Biochemist: The target is an ArsR family transcriptional regulator from Carnobacteriaceae.

Its sequence is: MIDKETLENASLLFKALSDSTRLTIIYQLSLSEMNVNTIARTLHMEQSTVSHQLKILKSARLVKSRREGKTRIYSISDEHVQELISQVTSHVQEKRD

The starting minibinder is: PSEPELEAEMPSLLRALIRQLAVNLRLANRVAFQSVKVEAAAGSGGEEARRARRELATLERELAAAVAIFQRYDARFRATLEEIKRLQ

Folding the sequences together gives this model.
């Protein structure tokens, strides 16, 4: 039986992942860290739109940022989030025998 | 519905959400890859650029449909959890 606190945390995670743009951003960041400009160019979006989505992902603790000179670099928040994405991706890529 | 009945639904809802998340992430990867092709074709001739944009639009519709499925499961999951909390 899954406890209610775990279910509540799962609900917050699923809500943050219930968006096409946020899913695309998460996947990109699971491959490598990036700044807003790189994400925006890759997704053909304005930087303000990407910045808004990153704030949502950051408040959900799915991504984090650090300052590197004049640039803010975004990455997946921690090993647990990275492992989740990797396990889901690996499952799709596995041979099915 | 009673609290035990609602809690009994949660494992199947979680499985549905995780399965759909895998589908959604795979589609998001395809959208991201095609977006790069659209950018690369932006300076090319009109037919190559138009084909790349049409393919991106198709993938974006597929991702949107998949996200809608995920959103329905998420809404049911959240509603079930809120009702469990209310019964306490």
């Amino acid at each position: 039986m899954i406890d209610k606190e775990t279910l509540e945390n799962a609900s917050l995670l699923f809500k943050a992942l219930s968006d096409s743009t946020r899913l695309t951003i998460i996947y990109q960041l699971s491959l490598s860290e990036m700044n807003v400009n790189t994400i925006a160019r890759t997704l053909h979006m304005e930087q303000s739109t990407v910045s808004h989505q990153l704030k949502i992902l950051k408040s959900a603790r799915l991504v984090k940022s650090r300052r590197e000179g004049k640039t803010r670099i975004y990455s997946i928040s921690d090993e647990h989030v990275q492992e989740l994405i990797s396990q889901v991706t690996s499952h799709v890529q596995e041979k099915r025998d | 519905p009673s609290e035990p009945e609602l809690e009994a639904e949660m494992p199947s809802l979680l499985r549905a959400l995780i399965r759909q998340l895998a589908v959604n992430l795979r589609l998001a990867n395809r959208v991201a890859f095609q977006s790069v092709k659209v950018e690369a074709a932006a300076g090319s001739g009109g037919e190559e650029a138009r084909r790349a944009r049409r393919e991106l639009a198709t993938l974006e519709r597929e991702l949107a449909a998949a996200v809608a499925i995920f959103q329905r499961y998420d809404a049911r999951f959240r509603a079930t959890l809120e009702e469990i909390k209310r019964l306490q």

Every structure and binding outcome here comes from computation, with no experimental measurement behind it.

What does the binder mutation M10->R do in the first trial?

Structural biologist: It scores below the starting design, which remains the incumbent. M10, on the binder's first helix, rests against target L7, and with arginine the complex has no reliable predicted arrangement. A charged group is probably a poor partner for that leucine.

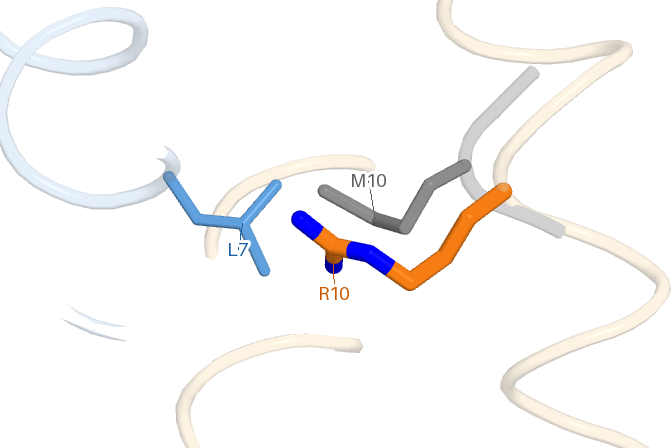
M10->R beside target L7, with the old side chain in gray, the new one in orange and the target in blue. The close-ups each come from a single predicted structure, whose polar contacts are dashed; the description keeps to bonds found in a majority of the models.

Biochemist: What about F77->Y, on the second helix?

Structural biologist: Computed binding goes down. F77 covers target L7, A10, S11 and F14. Tyrosine adds only a hydroxyl, but this variant cannot be placed with confidence, so the cause is unclear.

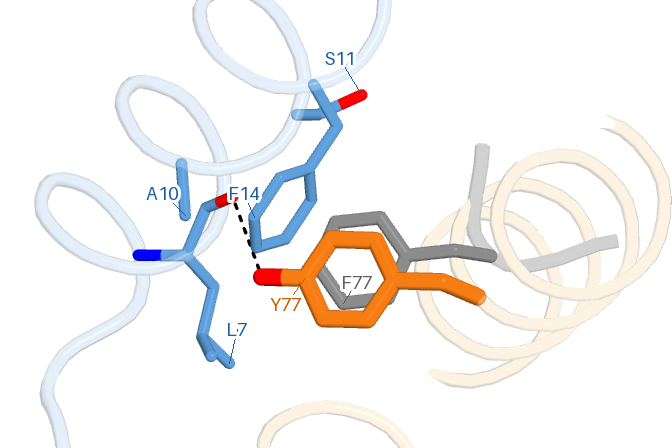
F77->Y with target L7, A10, S11 and F14.

Biochemist: And E7->N, early in the first helix?

Structural biologist: That scores below the incumbent. E7 only grazes target M1, and the variant's position on the target is uncertain. So faint a contact doesn't explain the loss.

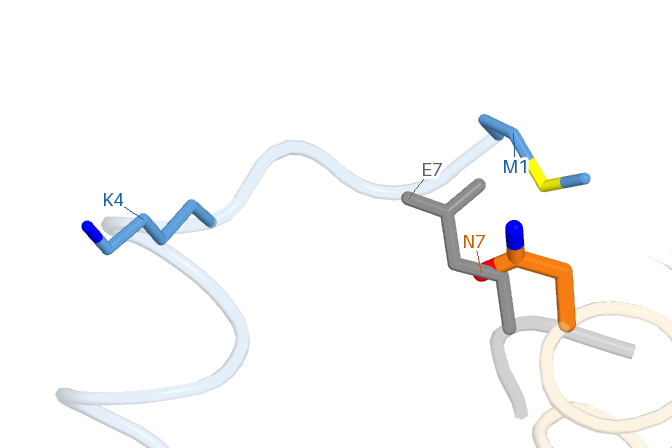
E7->N near target M1 and K4.

Biochemist: How does F77->H fare?

Structural biologist: Computed binding drops, and no dependable complex emerges. Histidine is smaller and more polar than phenylalanine, so it may cover target L7 and F14 less well.

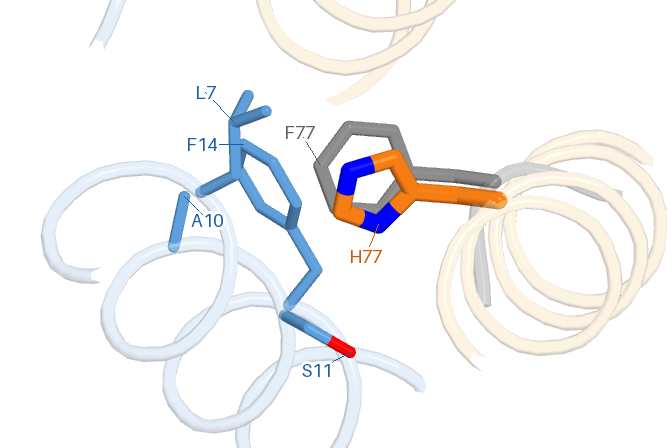
F77->H with target L7, A10, S11 and F14.

Biochemist: What happens with L17->F?

Structural biologist: It scores below the incumbent. Binder L17, on the first helix, leans on target F14. The bulkier ring may not fit there, though there is no trustworthy structure to check that against.

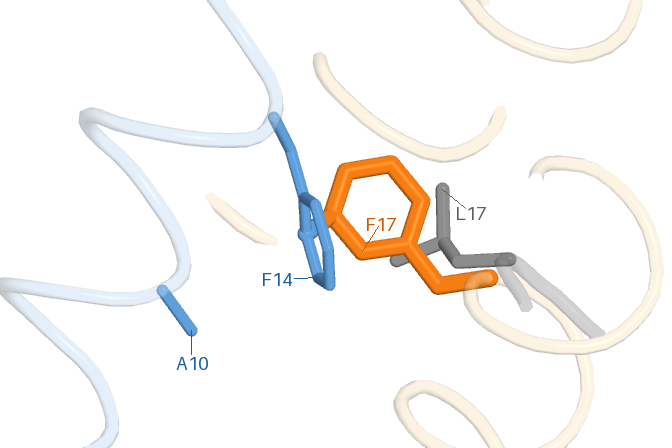
L17->F beside target A10 and F14.

Biochemist: And F77->V?

Structural biologist: Computed binding goes down, with the binder's placement unresolved. Valine is hydrophobic, but presumably too short to span the patch from target L7 to F14 as the ring does.

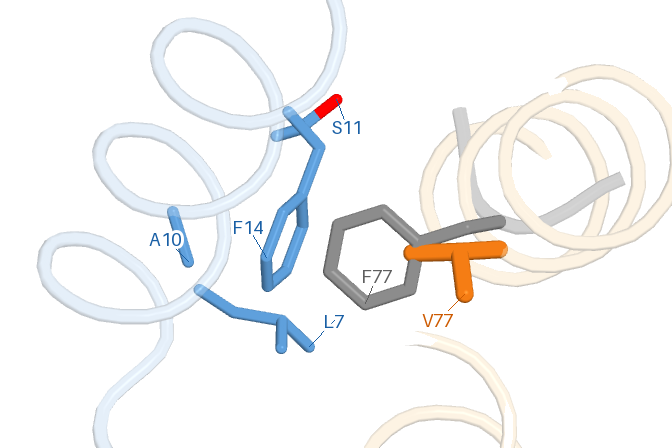
F77->V with target L7, A10, S11 and F14.

Biochemist: What does L14->M do?

Structural biologist: It scores above the starting design and becomes the incumbent. Leucine at this first-helix position touches target F14, while methionine keeps that contact and also reaches target I2 and A10. Its longer, flexible chain seems to follow this hydrophobic surface better.

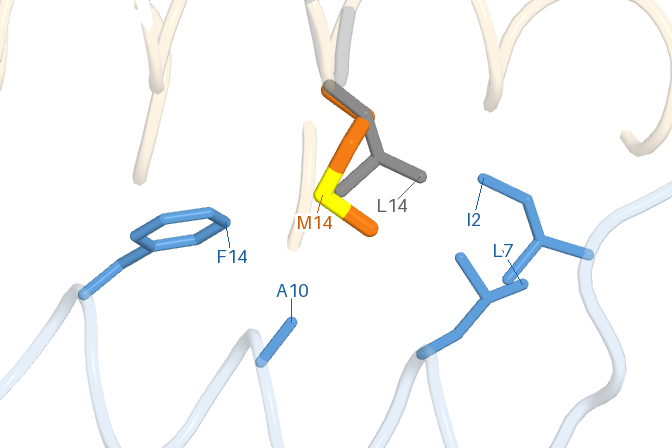
L14->M among target I2, L7, A10 and F14.

Biochemist: With M14 in place, what about E7->Y?

Structural biologist: Computed binding is about unchanged, so E7 stays. Where glutamate skims target M1, tyrosine lies against target L7. However, binder M14 loses target A10 and F14, and binder K85 loses its salt bridge to target E8, so gain and losses may cancel.

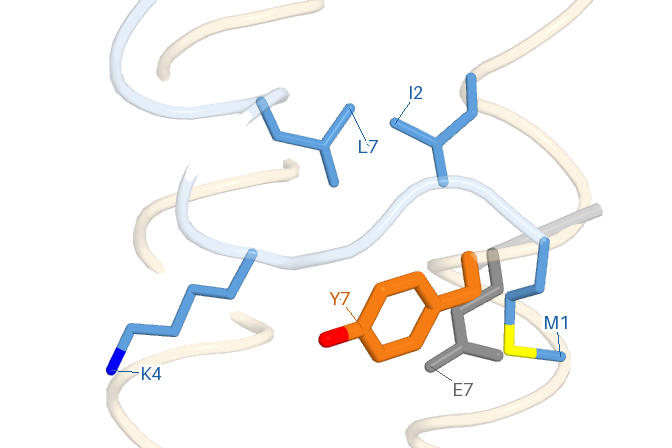
E7->Y near target M1, I2, K4 and L7.

Biochemist: Farther along the first helix, how does A32->V do?

Structural biologist: Computed binding goes up sharply, and the mutation is kept. Alanine hardly reaches target T24, Q28 and L43, whereas valine sits against T24 and Y27. Binder A28 and V31 also gain contact with T24. The two extra methyl groups probably fill a gap and help seat this stretch of helix.

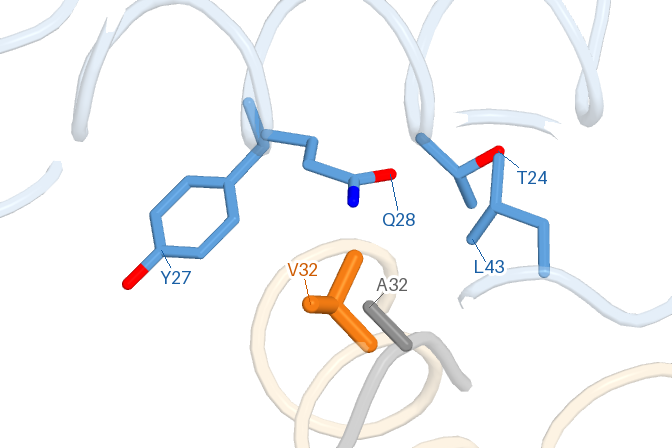
A32->V with target T24, Y27, Q28 and L43.

Biochemist: What about the charge reversal R78->E?

Structural biologist: It scores above the incumbent and is carried forward. On the second helix, both side chains only brush target S11 and K15, and binder E7 loses a contact with target M1, so packing doesn't account for the gain. A negative charge may simply be more comfortable near K15.

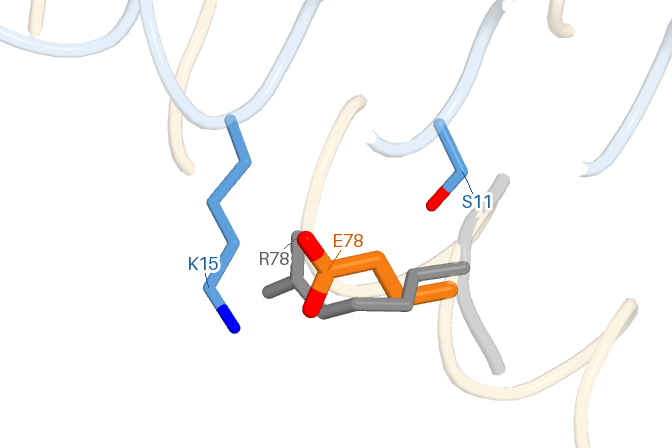
R78->E near target S11 and K15.

Biochemist: How does the pair L63->K + D74->R compare?

Structural biologist: Computed binding rises, making this the incumbent. Both sit on the second helix: K63 touches target S20 as leucine does, and R74 keeps target F14 while adding K15. Binder I18 gains target L84, Q87 and V88. Meanwhile binder L25 loses target V88, A28 loses target T24, and N29 loses its hydrogen bond to target Y27. Neither mutation can be credited alone.

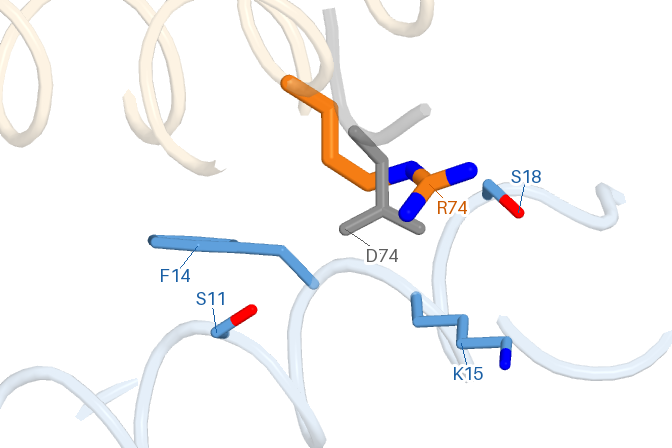
D74->R with target S11, F14, K15 and S18.

Biochemist: And M10->P + L21->V + I84->N?

Structural biologist: That scores far below the incumbent, with no credible bound arrangement. In the incumbent, M10 meets target L7, L21 nestles among target F14, L17, L23 and V88, and I84 has no consistent partner. Proline may disrupt the first helix and valine may leave a cavity, but this trial cannot separate the effects.

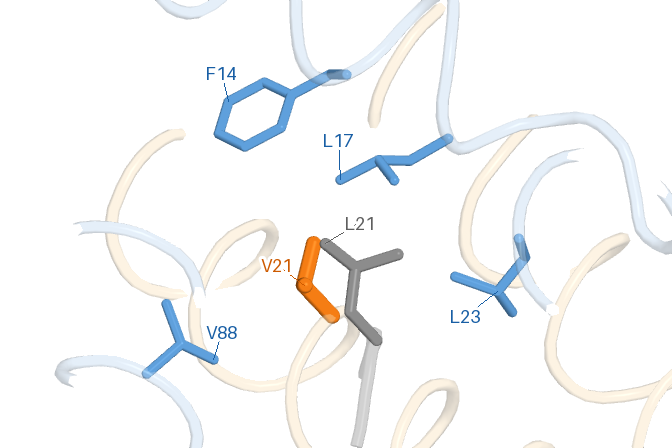
L21->V among target F14, L17, L23 and V88.

Biochemist: What comes of N29->A + K63->L + R74->D?

Structural biologist: Computed binding goes up, and this becomes the incumbent. N29 only skims target T24, while A29 fits against target Y27 and T89. L63 keeps target S20, and D74 keeps target F14 and forms a salt bridge with K15. The binder shifts: its R26 gains target V88, its A28 gains target L23 and T24, and its I18 gives up the recently gained contacts.

Positions 63 and 74 are now restored, so N29->A alone separates this design from the lower-scoring one left by R78->E. A small nonpolar residue plausibly lets the first helix settle closer.

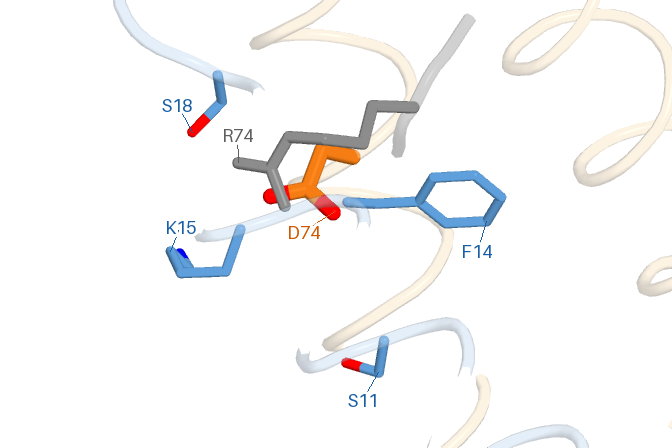
R74->D with target S11, F14, K15 and S18.

Biochemist: Next door to A29, what does A28->H do?

Structural biologist: Computed binding falls steeply. A28 is tucked against target L23 and T24, and the histidine variant has no convincing placement. There is probably no room for a ring.

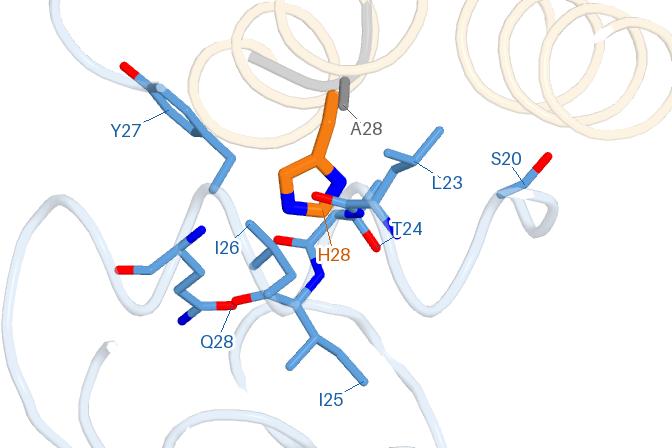
A28->H laid onto the earlier design's pose, with target residues including S20, L23, T24 and Y27.

Biochemist: How about L21->K + E39->S + I84->E?

Structural biologist: It scores far below the incumbent. K21 still touches target L17, S39 turns a faint contact with target H44 into a hydrogen bond, and position 84 stays peripheral. Binder M14 trades target A10 and F14 for I2, among other rearrangements. Burying lysine in a hydrophobic patch is a likely cost, although it isn't tested alone.

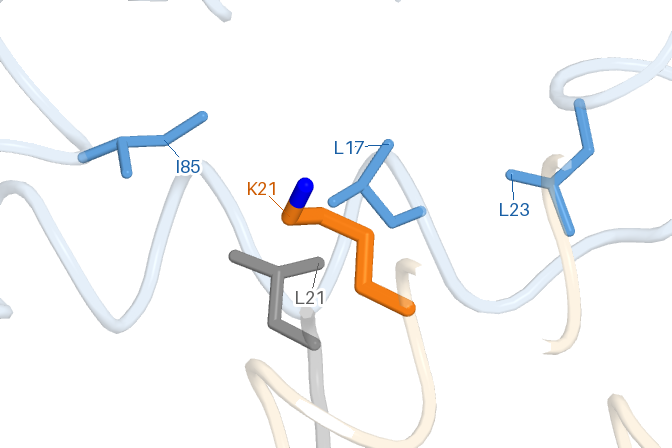
L21->K with target L17, L23 and I85.

Biochemist: And E7->V + L81->I?

Structural biologist: The pair scores about level with the incumbent and isn't kept. V7, like glutamate, scarcely meets target M1. On the second helix, I81 retains leucine's contact with target L7 but loses E8.

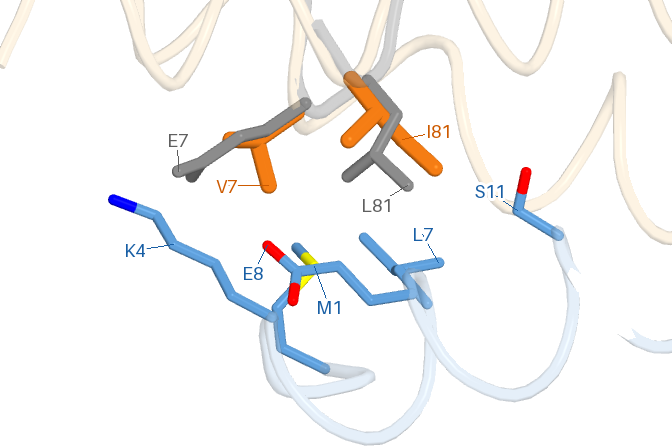
E7->V + L81->I near target M1, K4, L7, E8 and S11.

Biochemist: What does D74->W give?

Structural biologist: Computed binding holds roughly steady, so D74 stays. Tryptophan lies against target F14 and K15 and hydrogen bonds to the side chain and backbone of target S11. Perhaps offsetting that, the salt bridges from binder positions 74 and 78 to K15 disappear, and binder F77 loses F14.

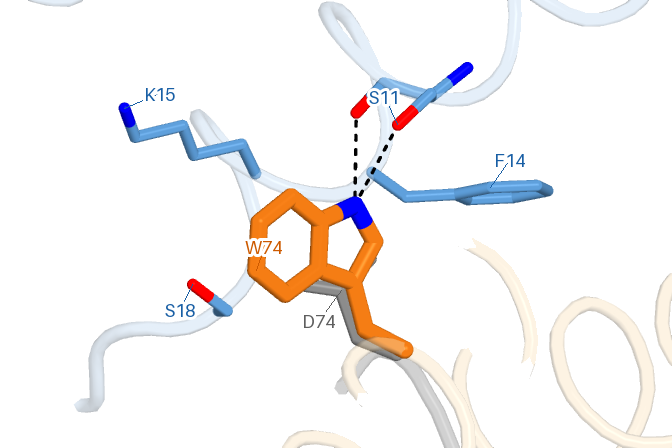
D74->W with target S11, F14, K15 and S18.

Biochemist: What about A8->I + R30->Y + F77->Y?

Structural biologist: It scores about the same, and the incumbent stands. Position 8 has no regular partner either way. Y30 removes a positive charge near target R96 and touches target V92. Y77 keeps target L7, S11 and F14 and adds a hydrogen bond to the L7 backbone, while binder M14 swaps target A10 for I2. Tyrosine can therefore fit at 77 despite its earlier loss, though the accompanying or inherited mutations may be compensating.

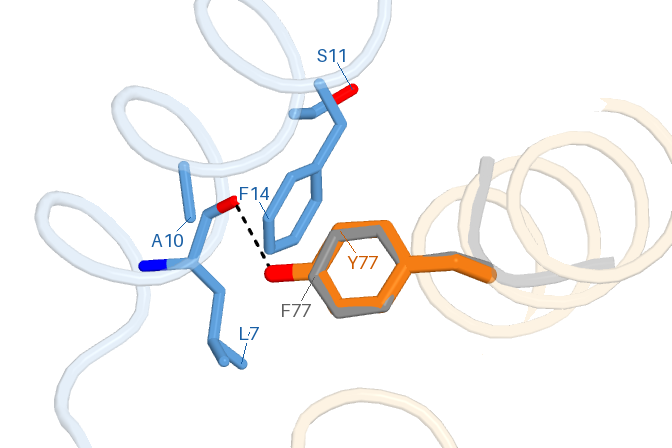
F77->Y with target L7, A10, S11 and F14.

Biochemist: Which design is best overall?

Structural biologist: The one carrying L14->M + N29->A + A32->V + R78->E. It scores far above the start, and its interface is predicted with confidence.

Its sequence is: PSEPELEAEMPSLMRALIRQLAVNLRLAARVVFQSVKVEAAAGSGGEEARRARRELATLERELAAAVAIFQRYDARFEATLEEIKRLQ

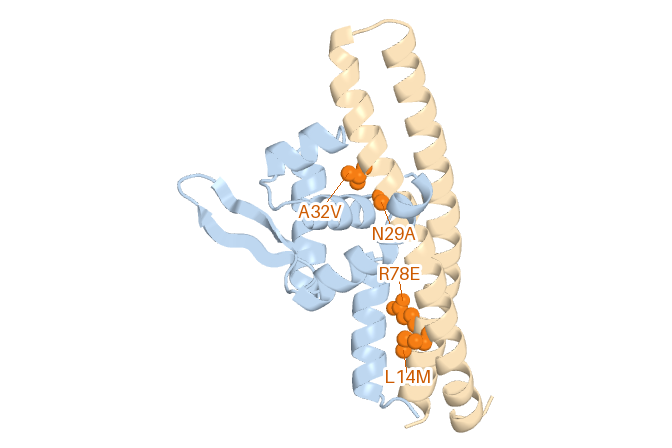
The whole final complex, with the target in pale blue, the binder in pale orange and side chains that differ from the start as orange spheres.

Biochemist: So what does this target want from a binder?

Structural biologist: The predictions favor hydrophobic cover over target L7, A10, F14 and L17, supplied by binder M10, M14, L17, L21, F70, F77 and L81. Flexible methionine suits position 14, and phenylalanine is the safest choice at 77. Around target L23, T24 and Y27, they favor close nonpolar packing, with binder L25, alanines at 28 and 29, and valine at 32. At the polar edge, binder D74 and E78 pair with target K15, and binder K85 with target E8, although position 74 accepts quite different side chains.

They disfavor arginine at binder position 10, asparagine at 7, bulky rings at 17 or 28, and histidine or valine at 77. Proline at 10 and a shorter or charged residue at 21 also look risky, though that evidence comes only from combined mutations.